Editing a minibinder against a ribosomal protein acetyltransferase

The starting design is a 72-residue minibinder that rests two helices and nearby loops against [ribosomal protein bS18]-alanine N-acetyltransferase from Desulfuromonadales.

Target: MPDCHTIRQMTPEDLEAVLALESTCYRQPWSRELFLRELENPHAEIDLLWIGNRLAGFLCSWMIGPELEIHNVATSPELRRGGVGSSLLRHVLSRGRSRGLERAFLEVRKGNLAAIALYRAFGFSTVAVRTGYYQDGEDALIMELHEADAPE

Starting binder: MSEETIENAKYLLARYPNAELEVFDDYVEITLYRRGNPDAEPPVSEIADPEELYEWLKDYTGSEEKAALVLE

Backbone model:
Amino acid sequence: MPDCHTIRQMTPEDLEAVLALESTCYRQPWSRELFLRELENPHAEIDLLWIGNRLAGFLCSWMIGPELEIHNVATSPELRRGGVGSSLLRHVLSRGRSRGLERAFLEVRKGNLAAIALYRAFGFSTVAVRTGYYQDGEDALIMELHEADAPE
Amino acid sequence: MSEETIENAKYLLARYPNAELEVFDDYVEITLYRRGNPDAEPPVSEIADPEELYEWLKDYTGSEEKAALVLE
Repeated sequence: MPDCHTIRQMTPEDLEAVLALESTCYRQPWSRELFLRELENPHAEIDLLWIGNRLAGFLCSWMIGPELEIHNVATSPELRRGGVGSSLLRHVLSRGRSRGLERAFLEVRKGNLAAIALYRAFGFSTVAVRTGYYQDGEDALIMELHEADAPE
Repeated sequence: MSEETIENAKYLLARYPNAELEVFDDYVEITLYRRGNPDAEPPVSEIADPEELYEWLKDYTGSEEKAALVLE
């Protein structure tokens, strides 16, 4: 049988699953308090992708006016086949378009070649480099997608 | 500066890995790390009042709506 998956927004009941996945994906994971505060921010949405009852990934974003800012895209290490991140990103961009999206942007570690390739496939391009941006000294790429230039 | 204002600034800055906020008795310090030049000390801003914090965040983020998270 093909795996069923669903995407829905986070609620406080999902907090433990989100914290567990966050800790496997990031060296300095966001705290419980920070995730709860994000749920209170009307600009913020956290979209969860579930395969059955397993959390396969999540995407944290802010939408302020016509601009979408993607902060986190986390995927389960066991499920990194390129499909989870793509599904989440497609979902969030589609919702942004229904709300008048004109521009999306994100910051990504220069060495995260897989994520950069994913974003390029969705029409993001690098517009700037921030040298030494991360605390370990790694550069960030600033990538943008403009709705007029986005592939269908 | 109120405790709520400081917590809102920390919340905003959590998504900016090059910025750290440290709380002192009468002010906060925001350090901007730039590791591409090992000979340079990171710039530090001392901020004592909420209007100054708002303006700093507006300049740093380029967004009045983000900076408004710290307004009381």

The binder's first helix lies against the target's Leu34, Arg37, Glu38 and Trp62. Its third helix also meets Trp62, while its loops reach the target loop around Tyr133. All structures and binding effects here come from computer models, not measurements.

1. Q: Binder Lys66 packs on the target's Trp62 and Ile64 and forms a salt bridge with Glu69. What does Lys66 to His do? A: Predicted binding is much weaker, and no reliable pose emerges. Histidine is shorter and mostly neutral, so this design may miss the charge pairing.

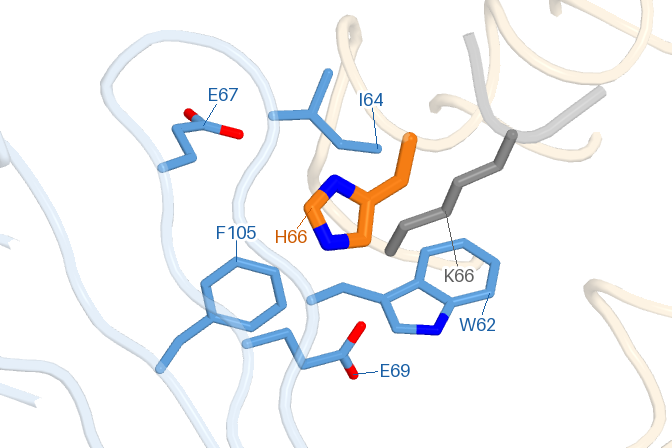
Lys66 to His near target Trp62 and Glu69, with the old side chain gray, the new one orange and target residues blue. Dashes in these pictures mark polar contacts in a single prediction; some don't hold up in repeat predictions, and the text doesn't count them.

2. Q: What if Lys66 to His comes with Glu65 to Gln, at a binder position touching target Ile64? A: The pair is predicted to impair binding. Gln65 keeps its contact, and His66 packs on the target's Trp62, Ile64, Glu67, Glu69 and Phe105 without a salt bridge. The setback is smaller than with His66 alone, perhaps because Gln65 removes a negative charge near an acidic patch.

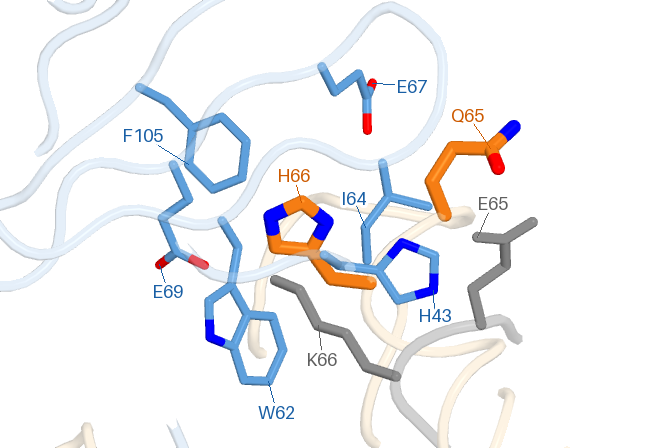
Lys66 to His and Glu65 to Gln beside target Trp62, Ile64, Glu67 and Glu69.

3. Q: Binder Arg35 makes a backbone hydrogen bond with target Gly132 and touches Gly137. How does Arg35 to Glu fare? A: It is predicted to be tolerated, with little change. Glu35 trades those contacts for a salt bridge with target Arg130, apparently an even exchange. The starting design remains the running best.

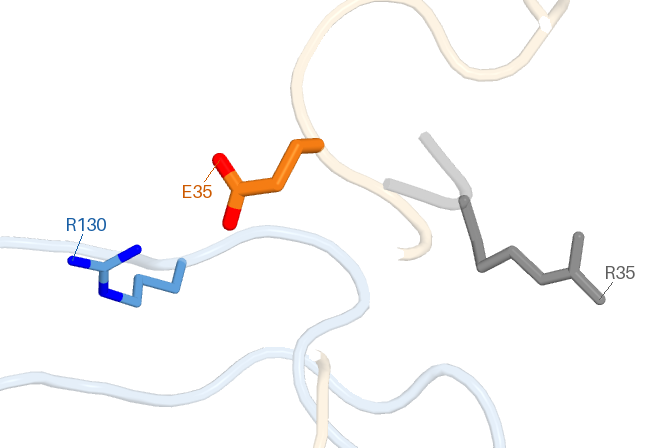
Arg35 to Glu near target Arg130, with the old binder laid onto the new pose.

4. Q: Binder Pro17 packs on target Tyr133 and Tyr134, Asn18 on Tyr133, and Glu65 on Ile64. What follows from Pro17 to Thr, Asn18 to Trp and Glu65 to Gln? A: The set is predicted to be very damaging, leaving no trustworthy pose. Losing proline's rigidity while adding a bulky ring could disturb the loop, though no single edit can be blamed.

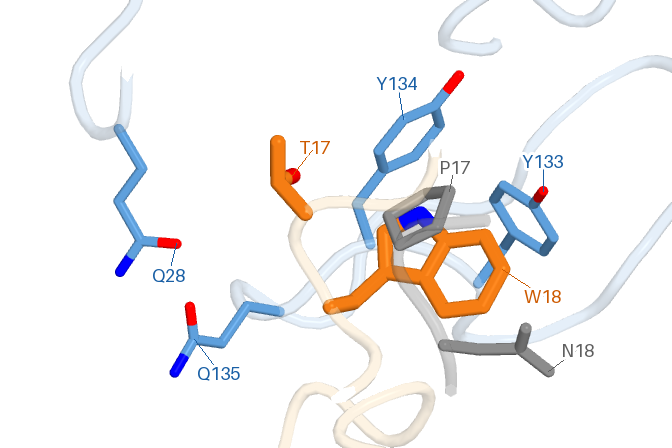
Pro17 to Thr and Asn18 to Trp beside target Tyr133, Tyr134 and Gln135.

5. Q: Binder Leu69 rests on target Trp62. What happens with Leu69 to Phe? A: Predicted binding is stronger, and this becomes the running best. Phe69 keeps Trp62 and also reaches the target's His43, so a broad ring probably covers this aromatic surface more fully.

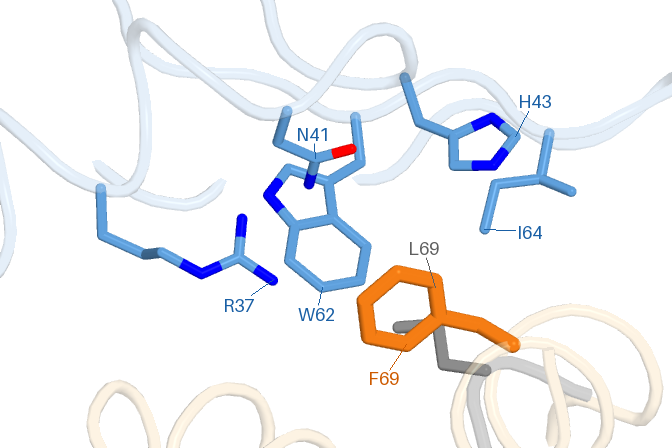
Leu69 to Phe near target His43 and Trp62, with the old binder laid onto the new pose.

6. Q: Binder Ala14 touches target Leu34, Arg35 holds the Gly132 loop, and Glu65 meets Ile64 and Glu67. What about Ala14 to Met, Arg35 to Ser and Glu65 to Pro? A: Predicted binding is far weaker. The pose shifts, and although Met14 adds target Glu33 and Arg37, Ser35 only grazes the loop and Pro65 makes no lasting contact. Proline may also strain the third helix.

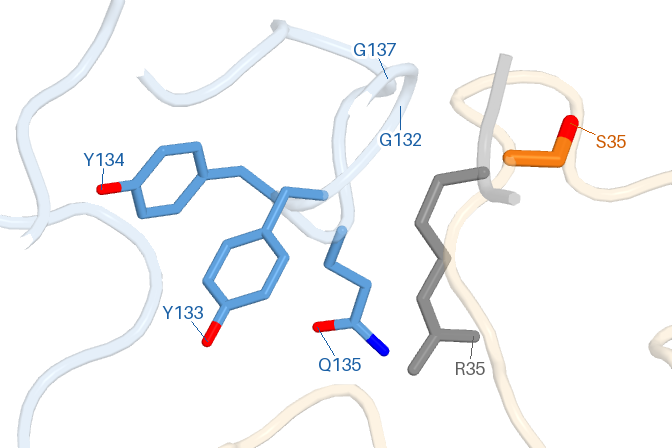
Arg35 to Ser beside target Gly132, Tyr134, Gln135 and Gly137.

7. Q: Binder Arg15 forms a salt bridge with target Glu38, packs on Trp62 and hydrogen-bonds to His71. How does Arg15 to Trp fare alongside Glu65 to Gln, next to target Ile64 and Glu67? A: Together they are predicted to improve binding, giving a new running best. Trp15 hydrogen-bonds to Glu38 and His71 and adds packing on the target's Trp30, Leu34 and Cys60, while Gln65 keeps its neighbours. Fuller packing and less charge repulsion could both contribute.

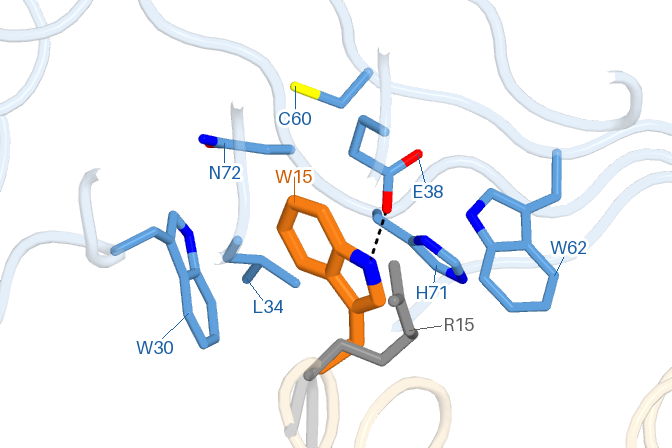
Arg15 to Trp among target Trp30, Leu34, Glu38, Cys60, Trp62 and His71.

8. Q: With binder Trp15 filling that pocket between target Trp30 and Trp62, what does Trp15 to Lys do? A: Predicted binding is weaker. Lys15 forms a salt bridge with target Glu38 and hydrogen-bonds to His71, but no longer packs on Cys60 or His71. Here the charge seems not to make up for the lost ring.

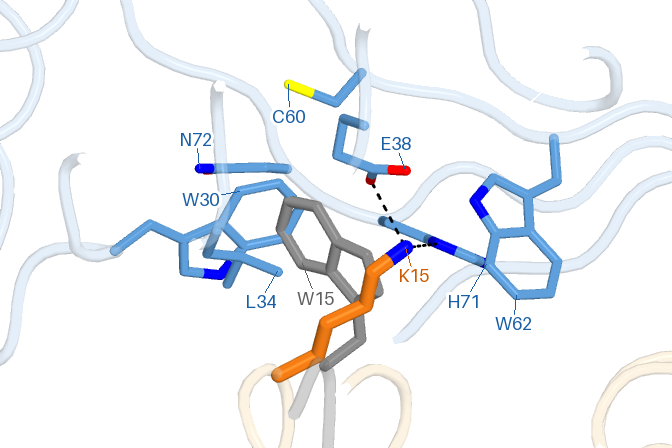
Trp15 to Lys among target Trp30, Glu38, Cys60, Trp62 and His71.

9. Q: Binder Tyr11 packs on the target's Leu34, Arg37, Glu38, Asn41 and Trp62, hydrogen-bonding to Glu38 and Asn41. What comes of Tyr11 to Lys? A: It is predicted to impair binding severely, and no dependable pose is found. A thin, flexible chain probably cannot replace a ring that both fills the site and bonds to its rim.

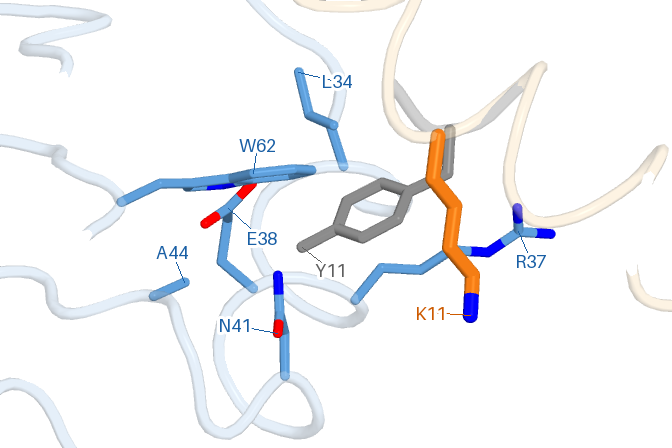
Tyr11 to Lys near target Glu38, Asn41 and Trp62, with the variant laid onto the earlier design's pose.

10. Q: Binder Tyr60 packs on target Arg130 and hydrogen-bonds to it through the backbone. What is the effect of Tyr60 to Phe? A: The edit is predicted to be damaging. The backbone bond survives, but the packing goes, as do the bonds from binder Trp15 to target His71 and binder Tyr16 to target Glu69. The hydroxyl may help seat the ring.

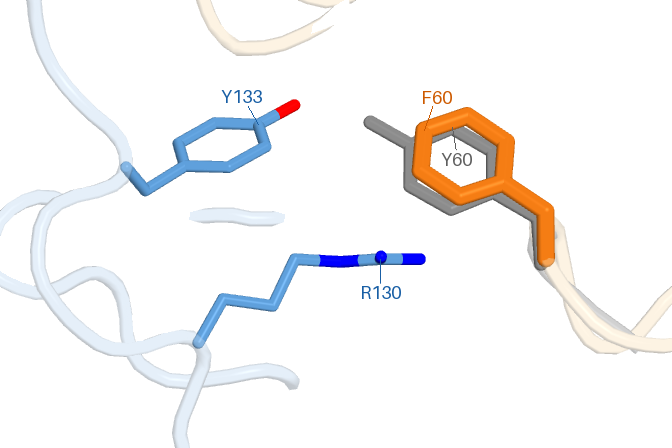
Tyr60 to Phe beside target Arg130 and Tyr133.

11. Q: Binder Trp15 fills its pocket, Arg34 brushes target Thr131 and Gly132, and Lys66 pairs with target Glu69. What do Trp15 to Lys, Arg34 to Asp and Lys66 to His do together? A: The trio is predicted to be advantageous and becomes the running best. Lys15 forms a salt bridge with target Glu38, Asp34 packs on Thr131, and His66 hydrogen-bonds to Glu69 while packing on Trp62, Ile64 and Phe105. Lys15 and His66 each lowered predicted binding alone, so context evidently matters. Asp34 may suit the neighbourhood of target Arg130, but it is not tested separately.

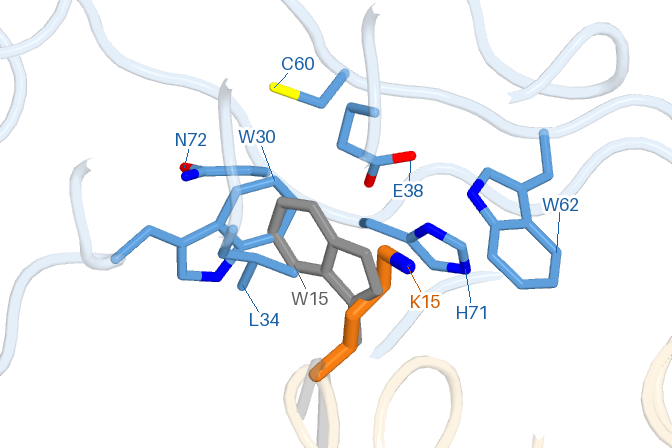
Trp15 to Lys near target Trp30, Glu38, Trp62 and His71.

12. Q: Binder Tyr11 bonds to target Glu38 and Asn41, Asp34 touches Thr131, and His66 bonds to Glu69. How about Tyr11 to Phe, Asp34 to Arg and His66 to Ile? A: Predicted binding is much weaker. Phe11 packs as before but loses its hydrogen bonds, Arg34 still meets Thr131, and Ile66 retains only target Trp62. The missing polar contacts are a plausible cause.

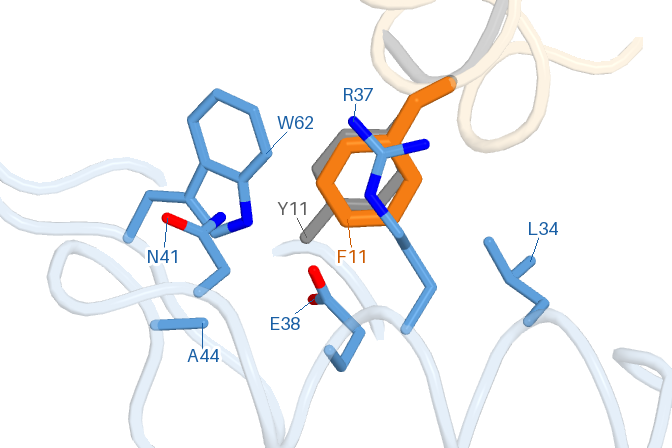
Tyr11 to Phe among target Leu34, Glu38, Asn41 and Trp62.

13. Q: Binder Tyr11 sits between target Leu34 and Trp62, and Asn18 touches Tyr133. What results from Tyr11 to Arg with Asn18 to Phe? A: The pair is predicted to be highly damaging, with no credible pose. This echoes round 9 and suggests a long cation is a poor substitute for tyrosine, though Phe18 may share responsibility.

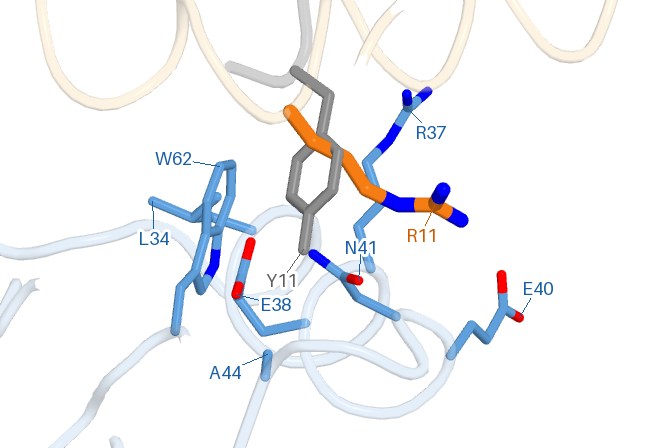
Tyr11 to Arg near target Arg37, Glu38, Asn41 and Trp62.

14. Q: Binder Tyr11, His66 and Phe69 all pack on target Trp62. What happens with Tyr11 to Asn, His66 to Lys and Phe69 to Leu? A: These edits are predicted to impair binding greatly. Asn11 finds no steady partner, Lys66 regains the salt bridge with target Glu69, and Leu69 touches His43 and Ile64. None now packs on Trp62, and binder Leu12 loses it too, which likely undermines the core of the interface.

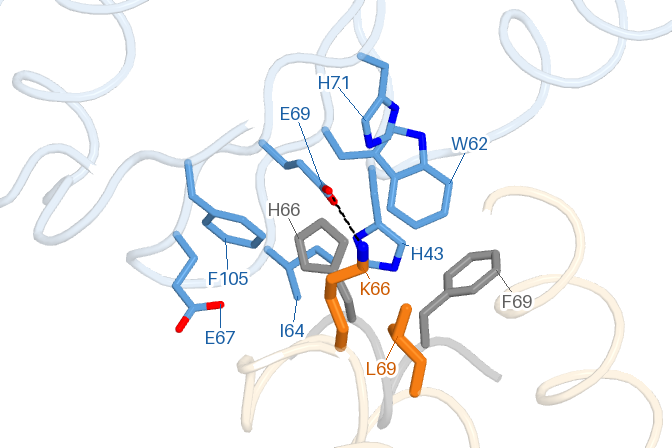
His66 to Lys and Phe69 to Leu near target His43, Trp62, Ile64 and Glu69.

15. Q: Binder Pro17 packs on target Tyr133, and Asp34 on Thr131. What do Pro17 to Glu and Asp34 to Thr bring? A: Predicted binding is weaker. Glu17 adds a backbone hydrogen bond to Tyr133 and packing on Tyr134, Thr34 keeps Thr131, and binder Arg35 loses Tyr134. The contacts offer no clear explanation.

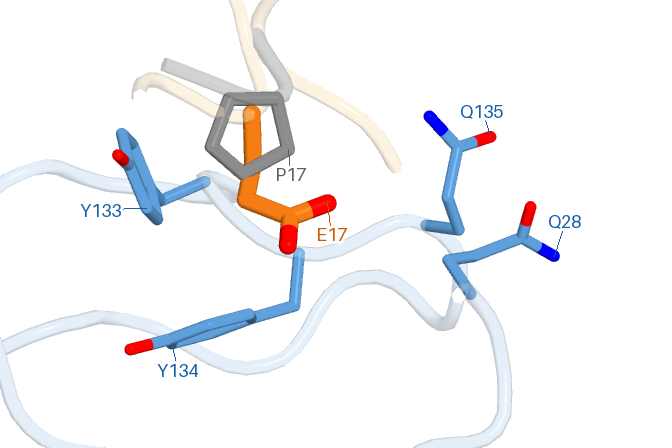
Pro17 to Glu beside target Tyr133, Tyr134 and Gln135.

16. Q: Binder Leu12 touches target Trp62, Asp34 touches Thr131, and Tyr60 lies on Arg130. How do Leu12 to Phe, Asp34 to Asn and Tyr60 to Ala fare? A: The combination is predicted to impair binding. Phe12 and Asn34 keep the same partners, while Ala60 retains only the backbone bond. Lost packing on Arg130 matches round 10, although the other edits may matter too.

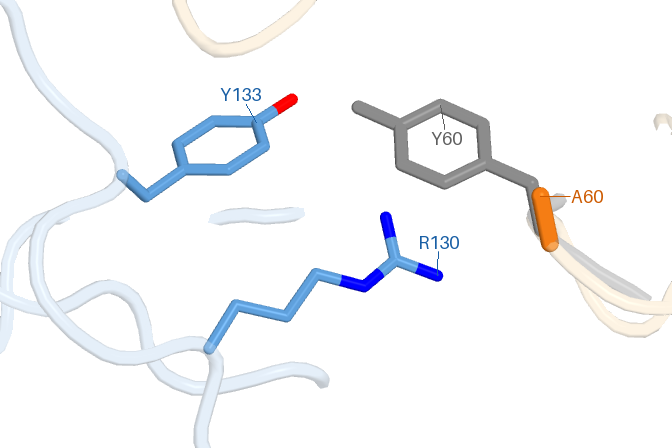
Tyr60 to Ala beside target Arg130 and Tyr133.

The overall best comes from round 11, with a confidently modelled interface and much stronger predicted binding than the start. It carries Arg15 to Lys, Arg34 to Asp, Glu65 to Gln, Lys66 to His and Leu69 to Phe.

Final binder: MSEETIENAKYLLAKYPNAELEVFDDYVEITLYDRGNPDAEPPVSEIADPEELYEWLKDYTGSEQHAAFVLE

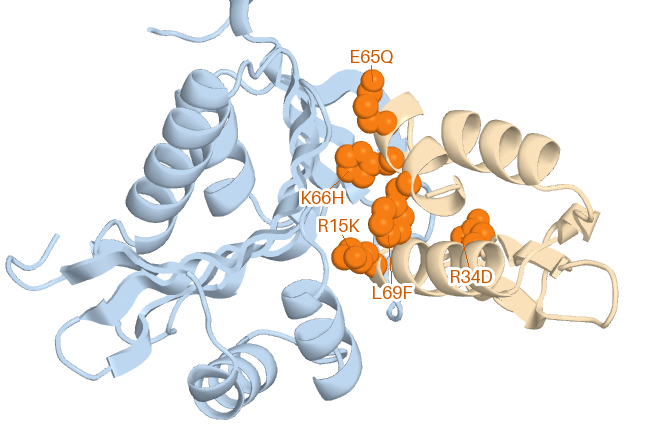
The final complex, with the target pale blue, the binder pale orange and side chains that differ from the start as orange spheres.

So what does this target want? The predictions favor a binder that surrounds target Trp62, using positions 11, 12, 15, 66 and 69. Binder position 11 calls for tyrosine, whose ring packs while its hydroxyl reaches target Glu38 and Asn41. Position 69 does better with phenylalanine than leucine, spanning target His43 and Trp62.

Binder positions 15 and 66 should combine packing with a polar contact, to target Glu38 and Glu69 respectively. Tryptophan with lysine does well there, and lysine with histidine does best in the company of Asp34. Neutral Gln65 appears to suit the surface near target Glu67. Facing the target loop that starts at Arg130, the predictions favor keeping binder Tyr60 and, less certainly, Pro17, Asn18 and Asp34.

They disfavor replacing Tyr11, stripping rings away from target Trp62 and giving up packing on Arg130. Bulky rings at binder position 18 and proline at 65 also look risky, though each appears only alongside other edits.